Interviewer: A phenylalanine on a loop stands out in the largely helical site on our target, an Rrf2 family transcriptional regulator from Pseudomonadota.

The target sequence is: MAKDARLTRVTHVLVHMAGHGGLAASDRIAEMLGTNPVVVRRMMGLLRNAGLVRSTAGARGGWQLTRELRDITLLEVHRALQSSVFSIDAGTMAAPCKVERAANEAIAGALDTGRQAFENALANITLDDVRAATSL

The starting minibinder, with two helices and 68 residues, is: SEELIKLLKELLEESKKARAELIDASREFKRNPTAESLKAFEQAYFDADDVESEIEYTIEKIEKEAAN

In silico complex, binder last:
């Protein structure tokens, strides 16, 4: 069970992109994250599949935000990244059905309540809120 | 197993505490978005996510044992 700081790191990348016209090249993102461009392209591919960024044409390649920071919630970023980590996922994960053979209805209800609370907390925060906290 | 079910129930109690802290930190960050409240929210998120990962792993073990 590994901790995953990916949500925080991706969030800061997206905020940075907004401050630079919404554009960033994979090499620049890799430099910001202290990783290699292959990891960055896979990560940004997940965000593209969720509609948060698009790839740009050109010899250098790059990524463009598709929406304003105020219109992107932390829940959307969390869900986009979920396919790579063991994290709470309101729509696709540890459904009560997986537990019913080994657990009772109270356990299944507790899991659903916990998932909803977690999702509500993330849904209330936008990337613009993160920008405000990191900018002066 | 009974041991795994007991562990799952204990983790669910830990999850309640972590979620309460996450909700509080989320509301404080939204109300007052500063570097400090962001850091507190991020810590509460990681704590809650860590407990949820342990729950998911424990469920997977229970399901694996039931499938055998």
């Amino acid at each position: 069970m590994a901790k995953d700081a990916r949500l925080t790191r991706v969030t800061h990348v997206l905020v940075h992109m907004a401050g630079h016209g919404g554009l960033a090249a994979s090499d620049r993102i890799a430099e910001m994250l202290g990783t290699n461009p292959v990891v960055v392209r896979r990560m940004m591919g997940l965000l593209r599949n969720a509609g948060l960024v698009r790839s740009t044409a050109g010899a250098r390649g790059g990524w463009q935000l598709t929406r304003e920071l105020r219109d992107i919630t932390l829940l959307e970023v969390h869900r986009a990244l979920q396919s790579s980590v063991f994290s709470i996922d309101a729509g696709t994960m540890a459904a009560p059905c997986k537990v019913e053979r080994a657990a009772n209805e109270a356990i299944a209800g507790a899991l659903d309540t916990g998932r909803q609370a977690f999702e509500n907390a993330l849904a209330n925060i936008t990337l613009d809120d993160v920008r405000a906290a990191t900018s002066l | 197993s009974e041991e795994l079910i007991k562990l799952l129930k204990e983790l669910l109690e830990e999850s309640k505490k972590a979620r309460a802290e996450l909700i509080d930190a989320s509301r404080e960050f939204k109300r007052n978005p500063t570097a400090e409240s962001l850091k507190a929210f991020e810590q509460a998120y990681f704590d809650a996510d860590d407990v949820e990962s342990e729950i998911e792993y424990t469920i997977e073990k229970i399901e694996k044992e039931a499938a055998n």

What is the evidence for each design?

Designer: The complex structures and the effects on binding are all computed, not measured. Each design modifies the current lead. Substituted residues are always the binder's, and the partners they contact are the target's.

Interviewer: Does Glu52→Tyr improve or worsen binding?

Designer: It's predicted to improve it, giving us a new lead. Glu52, on the second helix, has no steady partner, whereas tyrosine lies against Phe86, Leu111, Gly114 and Phe118. A ring probably suits this nonpolar patch better than a charge does.

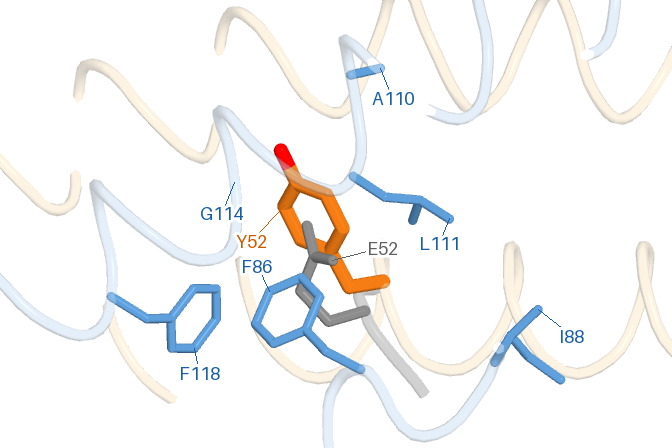
Glu52→Tyr, with the old side chain gray, the new one orange, and target residues including Phe86, Leu111 and Phe118 blue. These views use one predicted model apiece and draw its polar contacts as dashes; the text follows the consensus of the predictions, so the two can differ.

Interviewer: Would Asp49→Ser + Tyr52→Arg + Glu56→Asp hurt binding?

Designer: Yes, it's predicted to hurt. Arg52 loses the tyrosine's contacts, and the shorter Asp56 gives up Ile88 and a hydrogen bond to Ser87's backbone. Ser49 removes a like charge near target Asp4 but loses Phe118. The blame can't be divided among them.

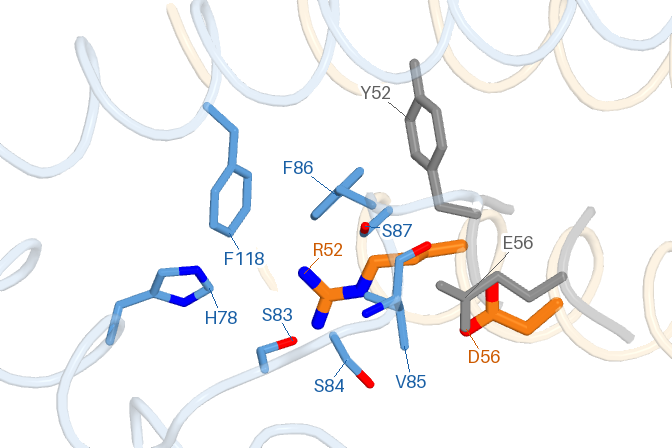
Tyr52→Arg + Glu56→Asp, with target Val85, Phe86, Ser87 and Phe118.

Interviewer: Explain briefly how Arg19→Glu + Phe41→Val + Glu63→Arg changes binding.

Designer: It erodes predicted binding. Val41 keeps Ile125 but loses Leu74, perhaps underfilling that hydrophobic spot. Glu19 trades Thr113 and Ala117 for Gly114, while position 63 remains marginal. No single substitution is isolated here.

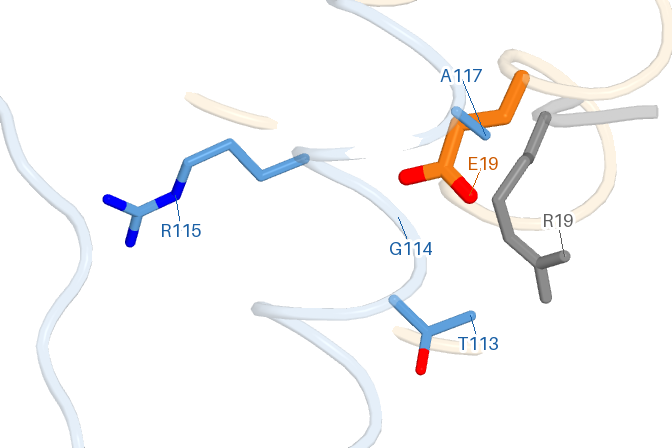
Arg19→Glu, with target Thr113, Gly114, Arg115 and Ala117.

Interviewer: How would Ser15→Tyr change the interaction?

Designer: It's expected to weaken it greatly. This first-helix serine has no lasting contact, and tyrosine reaches Leu111 and Gly114. However, binder Ser26 loses its hydrogen bonds to Ala121 and Asn124, so accommodating the ring may disturb this lead's fit elsewhere.

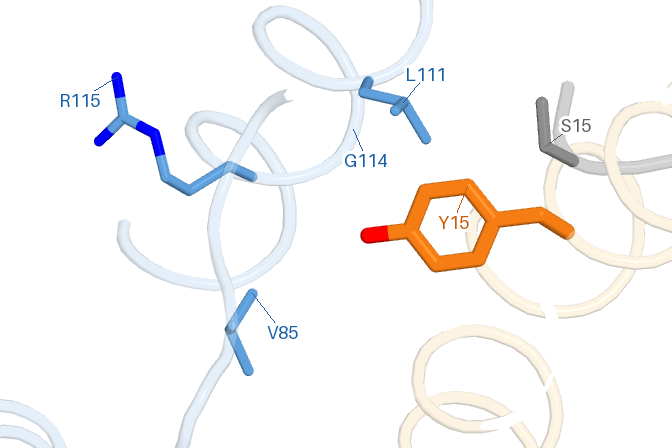
Ser15→Tyr, with target Val85, Leu111 and Gly114.

Interviewer: Does Phe29→Tyr + Phe46→Asn + Asp49→Ser gain or lose affinity?

Designer: It loses a great deal of predicted affinity, with no reliable placement on the target. In the lead, Phe29 sits among Ile125, Asp129, Val130 and Ala133, while Phe46 and Asp49 touch Asp4. Burying a hydroxyl at 29 could be costly, but the other substitutions may contribute.

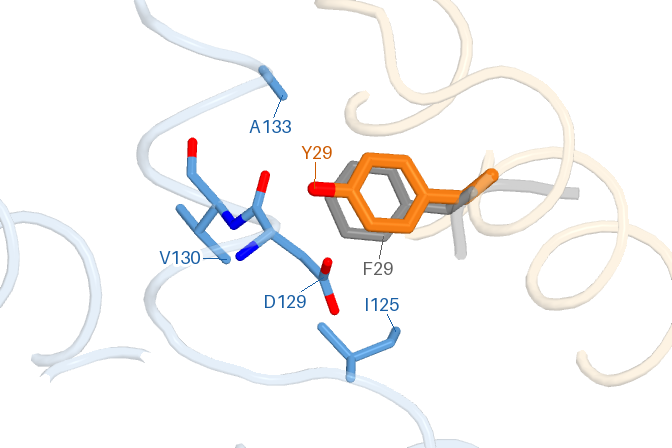
Phe29→Tyr laid onto the earlier design's pose, with target Ile125, Asp129, Val130 and Ala133.

Interviewer: Does Glu42→Met + Ile59→Leu + Glu60→Asp affect binding?

Designer: It seems to: modelled binding weakens sharply. Met42 exchanges a hydrogen bond to His12 for contact with Leu7 and Thr8. Leu59 loses Met93, and Asp60 loses Ile88. Even conservative substitutions alter shape and reach, though any of the three could be responsible.

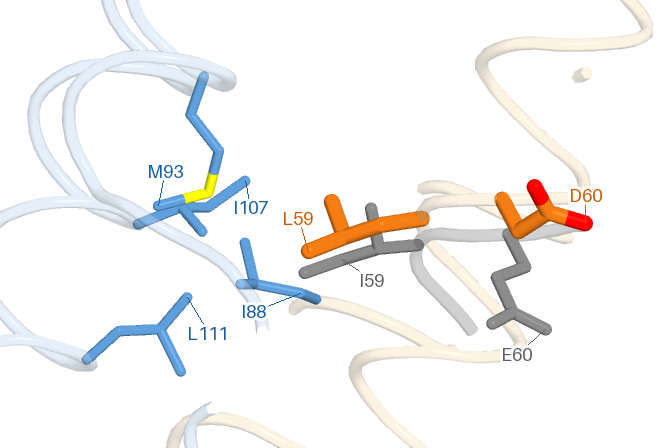
Ile59→Leu + Glu60→Asp, with target Ile88, Met93 and Ile107.

Interviewer: Is binding better or worse with Leu38→Phe + Asp50→Arg + Ser53→Gln?

Designer: Worse, by prediction. Position 38 shifts from Ala133 to Val130, and Gln53 only grazes Lys3. Arg50 removes a negative charge near target Asp4 but finds no partner. These contacts don't reveal a clear cause.

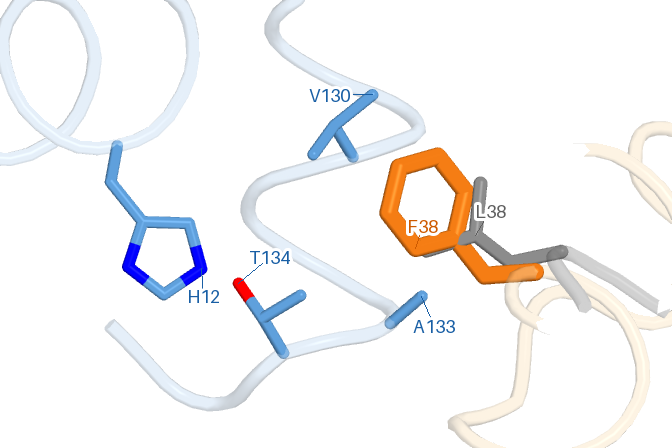
Leu38→Phe, with target His12, Val130 and Ala133.

Interviewer: Would Glu63→Asp hurt how the binder sticks?

Designer: Yes, it's expected to. Glu63, near the second helix's end, brushes Thr92 and Met93, and aspartate falls short of them. Binder Glu56 also loses its hydrogen bond to Ser87, suggesting an effect along the target loop.

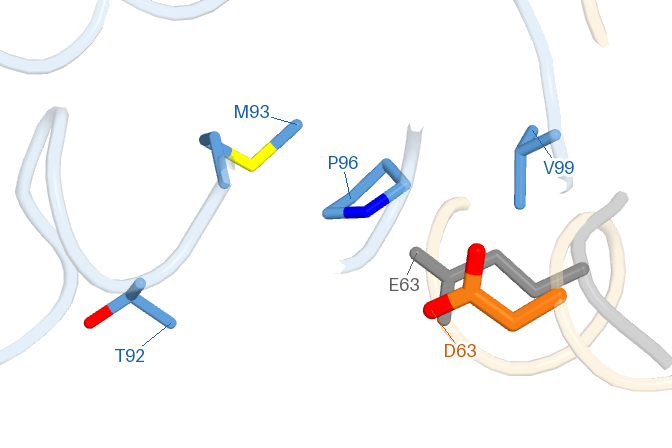
Glu63→Asp, with target Thr92 and Met93.

Interviewer: What does Arg27→Met do to binding?

Designer: It reduces predicted binding. Either side chain only skims Asn124, so local contacts explain little. Elsewhere, binder Ser26 and Glu56 lose hydrogen bonds to Asn124 and Ser87, respectively.

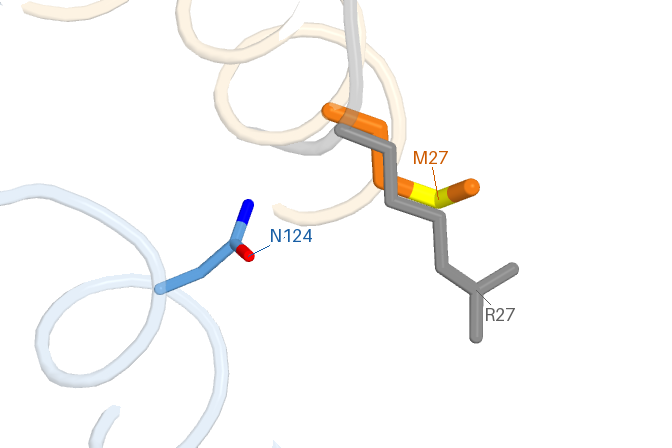
Arg27→Met, with target Asn124.

Interviewer: How would Leu22→Phe change the interaction?

Designer: It's predicted to strengthen it, and Phe22 joins Tyr52 in the current lead. This first-helix position rests on Phe118 and Ala121 both before and after, so the broader ring may simply cover them better. Binder Ala48 also gains contact with Phe86.

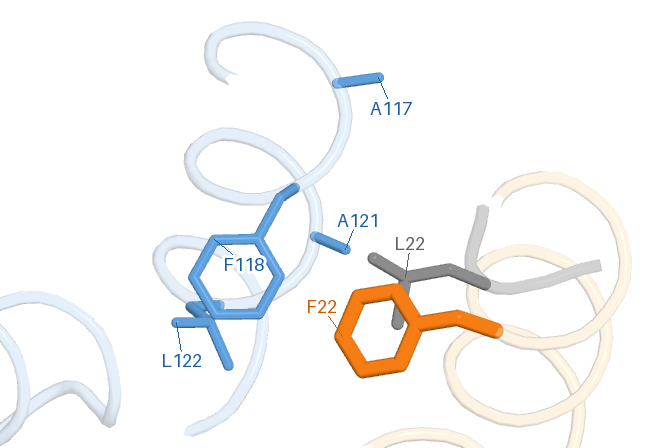
Leu22→Phe, with target Ala117, Phe118, Ala121 and Leu122.

Interviewer: Does Glu2→Gly + Leu38→Gln + Tyr52→Phe gain or lose affinity?

Designer: Predicted affinity drops steeply, and no dependable complex emerges. In the lead, Leu38 touches Ala133, Tyr52 touches Phe86, and Glu2 has no steady partner. Glycine can loosen a helix, glutamine adds polarity, and phenylalanine lacks the hydroxyl, but their effects are inseparable here.

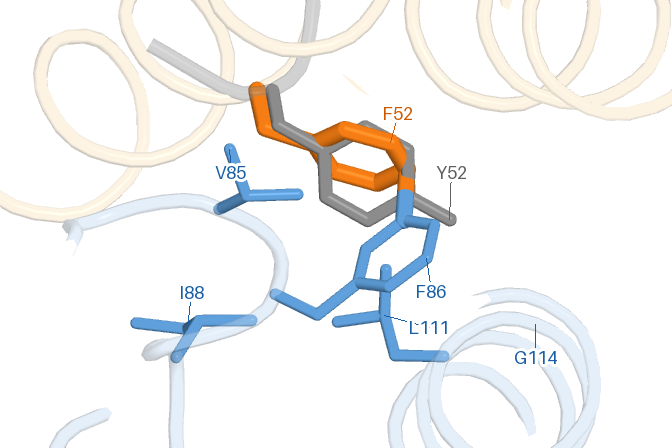
Tyr52→Phe, with target Val85, Phe86, Ile88 and Leu111.

Interviewer: Tell me whether Arg19→Tyr affects binding.

Designer: It seems to: computed binding weakens. Arginine lies across Gly114 and Ala117, while tyrosine keeps only Gly114. A flexible chain may follow this stretch of target helix better than a rigid ring.

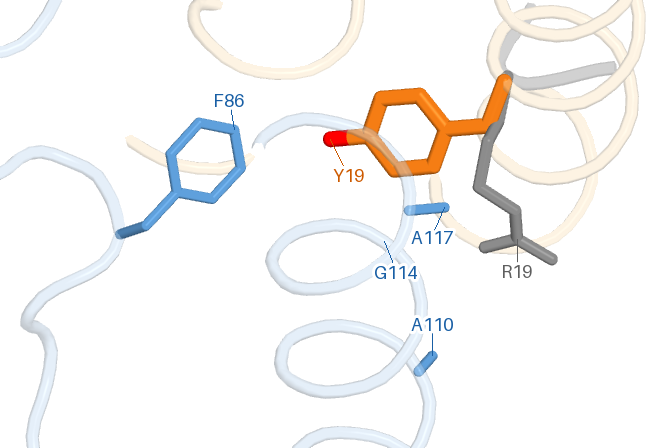
Arg19→Tyr, with target Ala110, Gly114 and Ala117.

Interviewer: Does Ile55→Lys improve or worsen binding?

Designer: It worsens predicted binding considerably. Ile55, on the second helix, contacts Ile88 and Leu111, and lysine retains only Leu111. Placing a charge beside these hydrophobic side chains is probably costly.

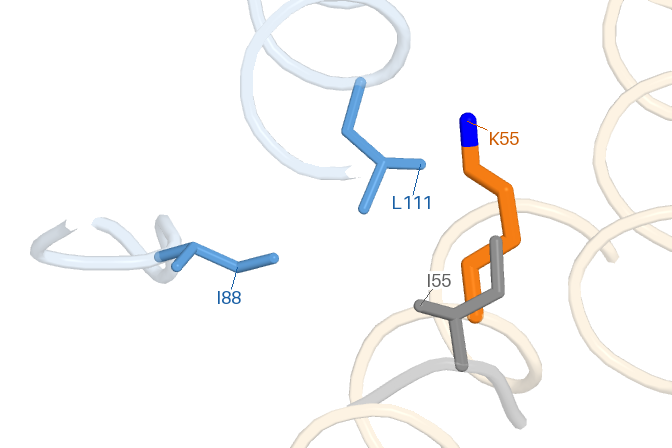
Ile55→Lys, with target Ile88 and Leu111.

Interviewer: Would Ala35→Ile hurt binding?

Designer: Yes, that's the prediction. Ala35, at the start of the second helix, makes a backbone-to-backbone hydrogen bond with Ala133. Isoleucine bonds to Thr134 instead and meets Thr11, His12 and Val130, with the binder sitting differently. The new packing apparently doesn't repay that rearrangement.

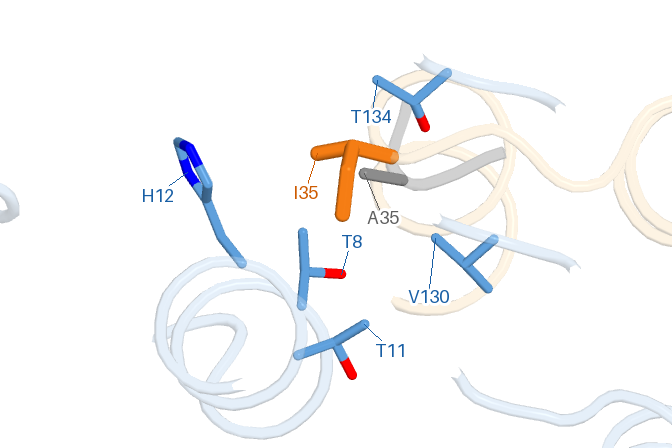
Ala35→Ile, with the old binder laid onto the new pose beside target Thr11, His12, Val130 and Thr134.

Interviewer: Explain briefly how Arg19→Phe changes binding.

Designer: It severely erodes modelled binding. Like tyrosine, phenylalanine keeps Gly114 and loses Ala117. Binder Ala48 and Ile55 also part from Phe86 and Ile88, further suggesting that a ring fits poorly at 19.

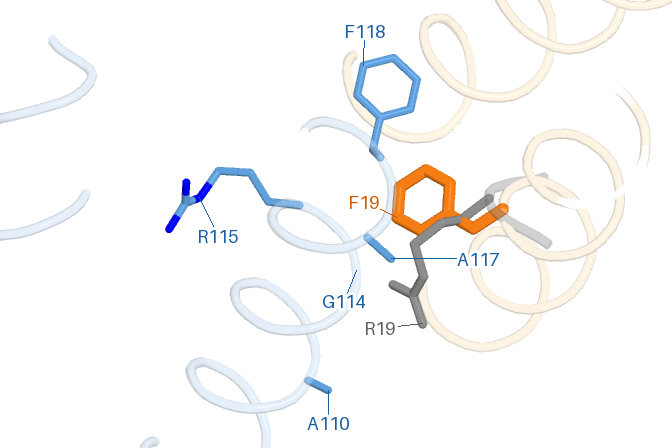
Arg19→Phe, with target Gly114, Ala117 and Phe118.

Interviewer: How would Ser15→Tyr + Ala48→Phe + Asp49→Tyr change the interaction?

Designer: It's predicted to strengthen it, and all three enter the current lead. Tyr15 reaches Phe86, Ala110, Leu111 and Gly114. Phe48 keeps alanine's contact with Phe86 and adds Gly114. Tyr49 still touches Asp4 and Val85, without aspartate's like charge. Ser15→Tyr alone fares much worse in an earlier lead, so its effect seems to depend on its neighbors, possibly including binder Phe22.

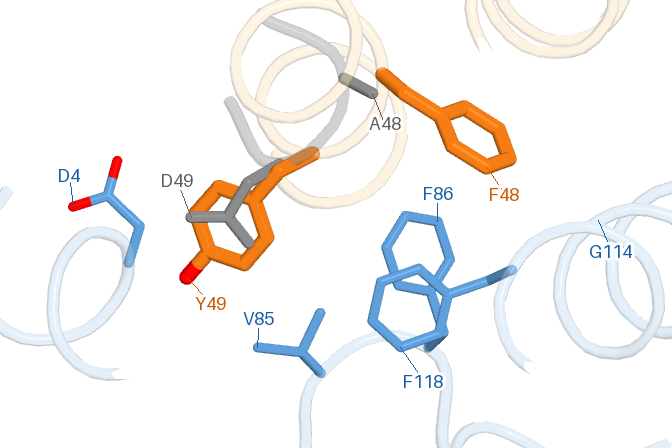
Asp49→Tyr + Ala48→Phe, with target Asp4, Val85, Phe86 and Gly114.

Interviewer: Does Phe29→Ala gain or lose affinity?

Designer: It loses heavily in predicted affinity, and the binder's position becomes uncertain. A methyl group cannot span Ile125, Asp129, Val130 and Ala133 as the ring does, which suggests that this position is an anchor.

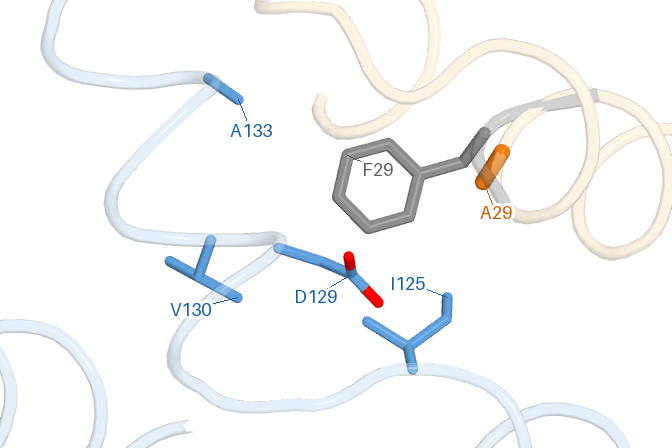
Phe29→Ala, with target Ile125, Asp129, Val130 and Ala133.

Interviewer: Does Arg19→Gln + Phe29→Leu + Ala35→Glu affect binding?

Designer: It doesn't appear to in the prediction, so the lead stays. Gln19 preserves contact with Thr113, Gly114 and Ala117, and Glu35 keeps the backbone bond to Ala133. Leu29 holds only Ile125, but binder Leu38 picks up Val130, perhaps compensating.

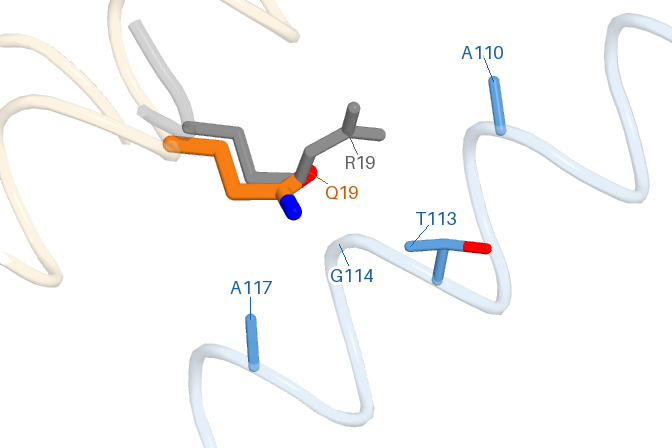
Arg19→Gln, with target Thr113, Gly114 and Ala117.

Interviewer: Does Glu56→Val improve or worsen binding?

Designer: Neither; the prediction looks neutral, and Glu56 stays. Both side chains lean on Ile88, so in this lead the packing may matter more than the charge.

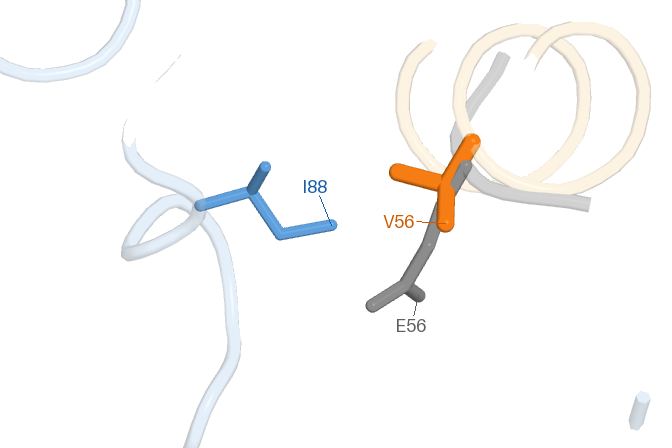
Glu56→Val, with target Ile88.

Interviewer: Which design comes out best overall?

Designer: The one carrying Ser15→Tyr + Leu22→Phe + Ala48→Phe + Asp49→Tyr + Glu52→Tyr. It is predicted to bind far better than the start, with a confidently modelled interface.

Its sequence is: SEELIKLLKELLEEYKKARAEFIDASREFKRNPTAESLKAFEQAYFDFYDVYSEIEYTIEKIEKEAAN

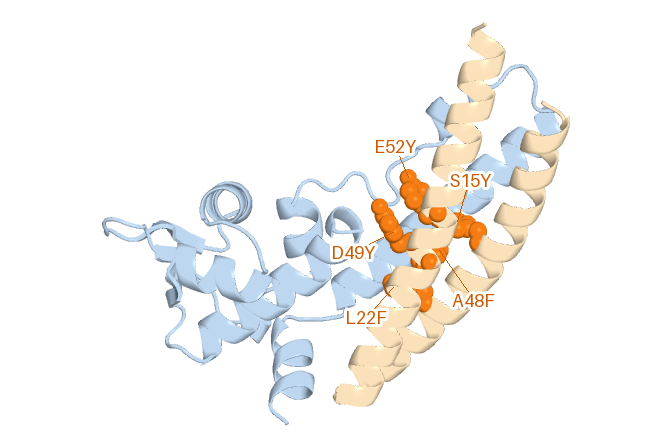
The whole final complex, with the target pale blue, the binder pale orange, and side chains that differ from the start as orange spheres.

Interviewer: What does this target want from a binder?

Designer: The predictions favor aromatic coverage of the target's Val85 to Ile88 loop and its helix from Ala110 to Ala121. Binder Tyr52 and Phe22 each help as single substitutions, and in the final complex Tyr52 also hydrogen-bonds to the loop's backbone. Tyr15, Phe48 and Tyr49 are supported only as a group.

They also favor a large hydrophobic side chain at binder position 29, facing Ile125, a nonpolar one at 55, and a flexible one such as arginine at 19. Binder Phe41 and Glu42 look worth keeping, though that evidence comes from combined substitutions.

They disfavor rings at 19, alanine at 29, isoleucine at 35 and lysine at 55. Even peripheral positions deserve care, since methionine at 27 and aspartate at 63 each lower predicted binding.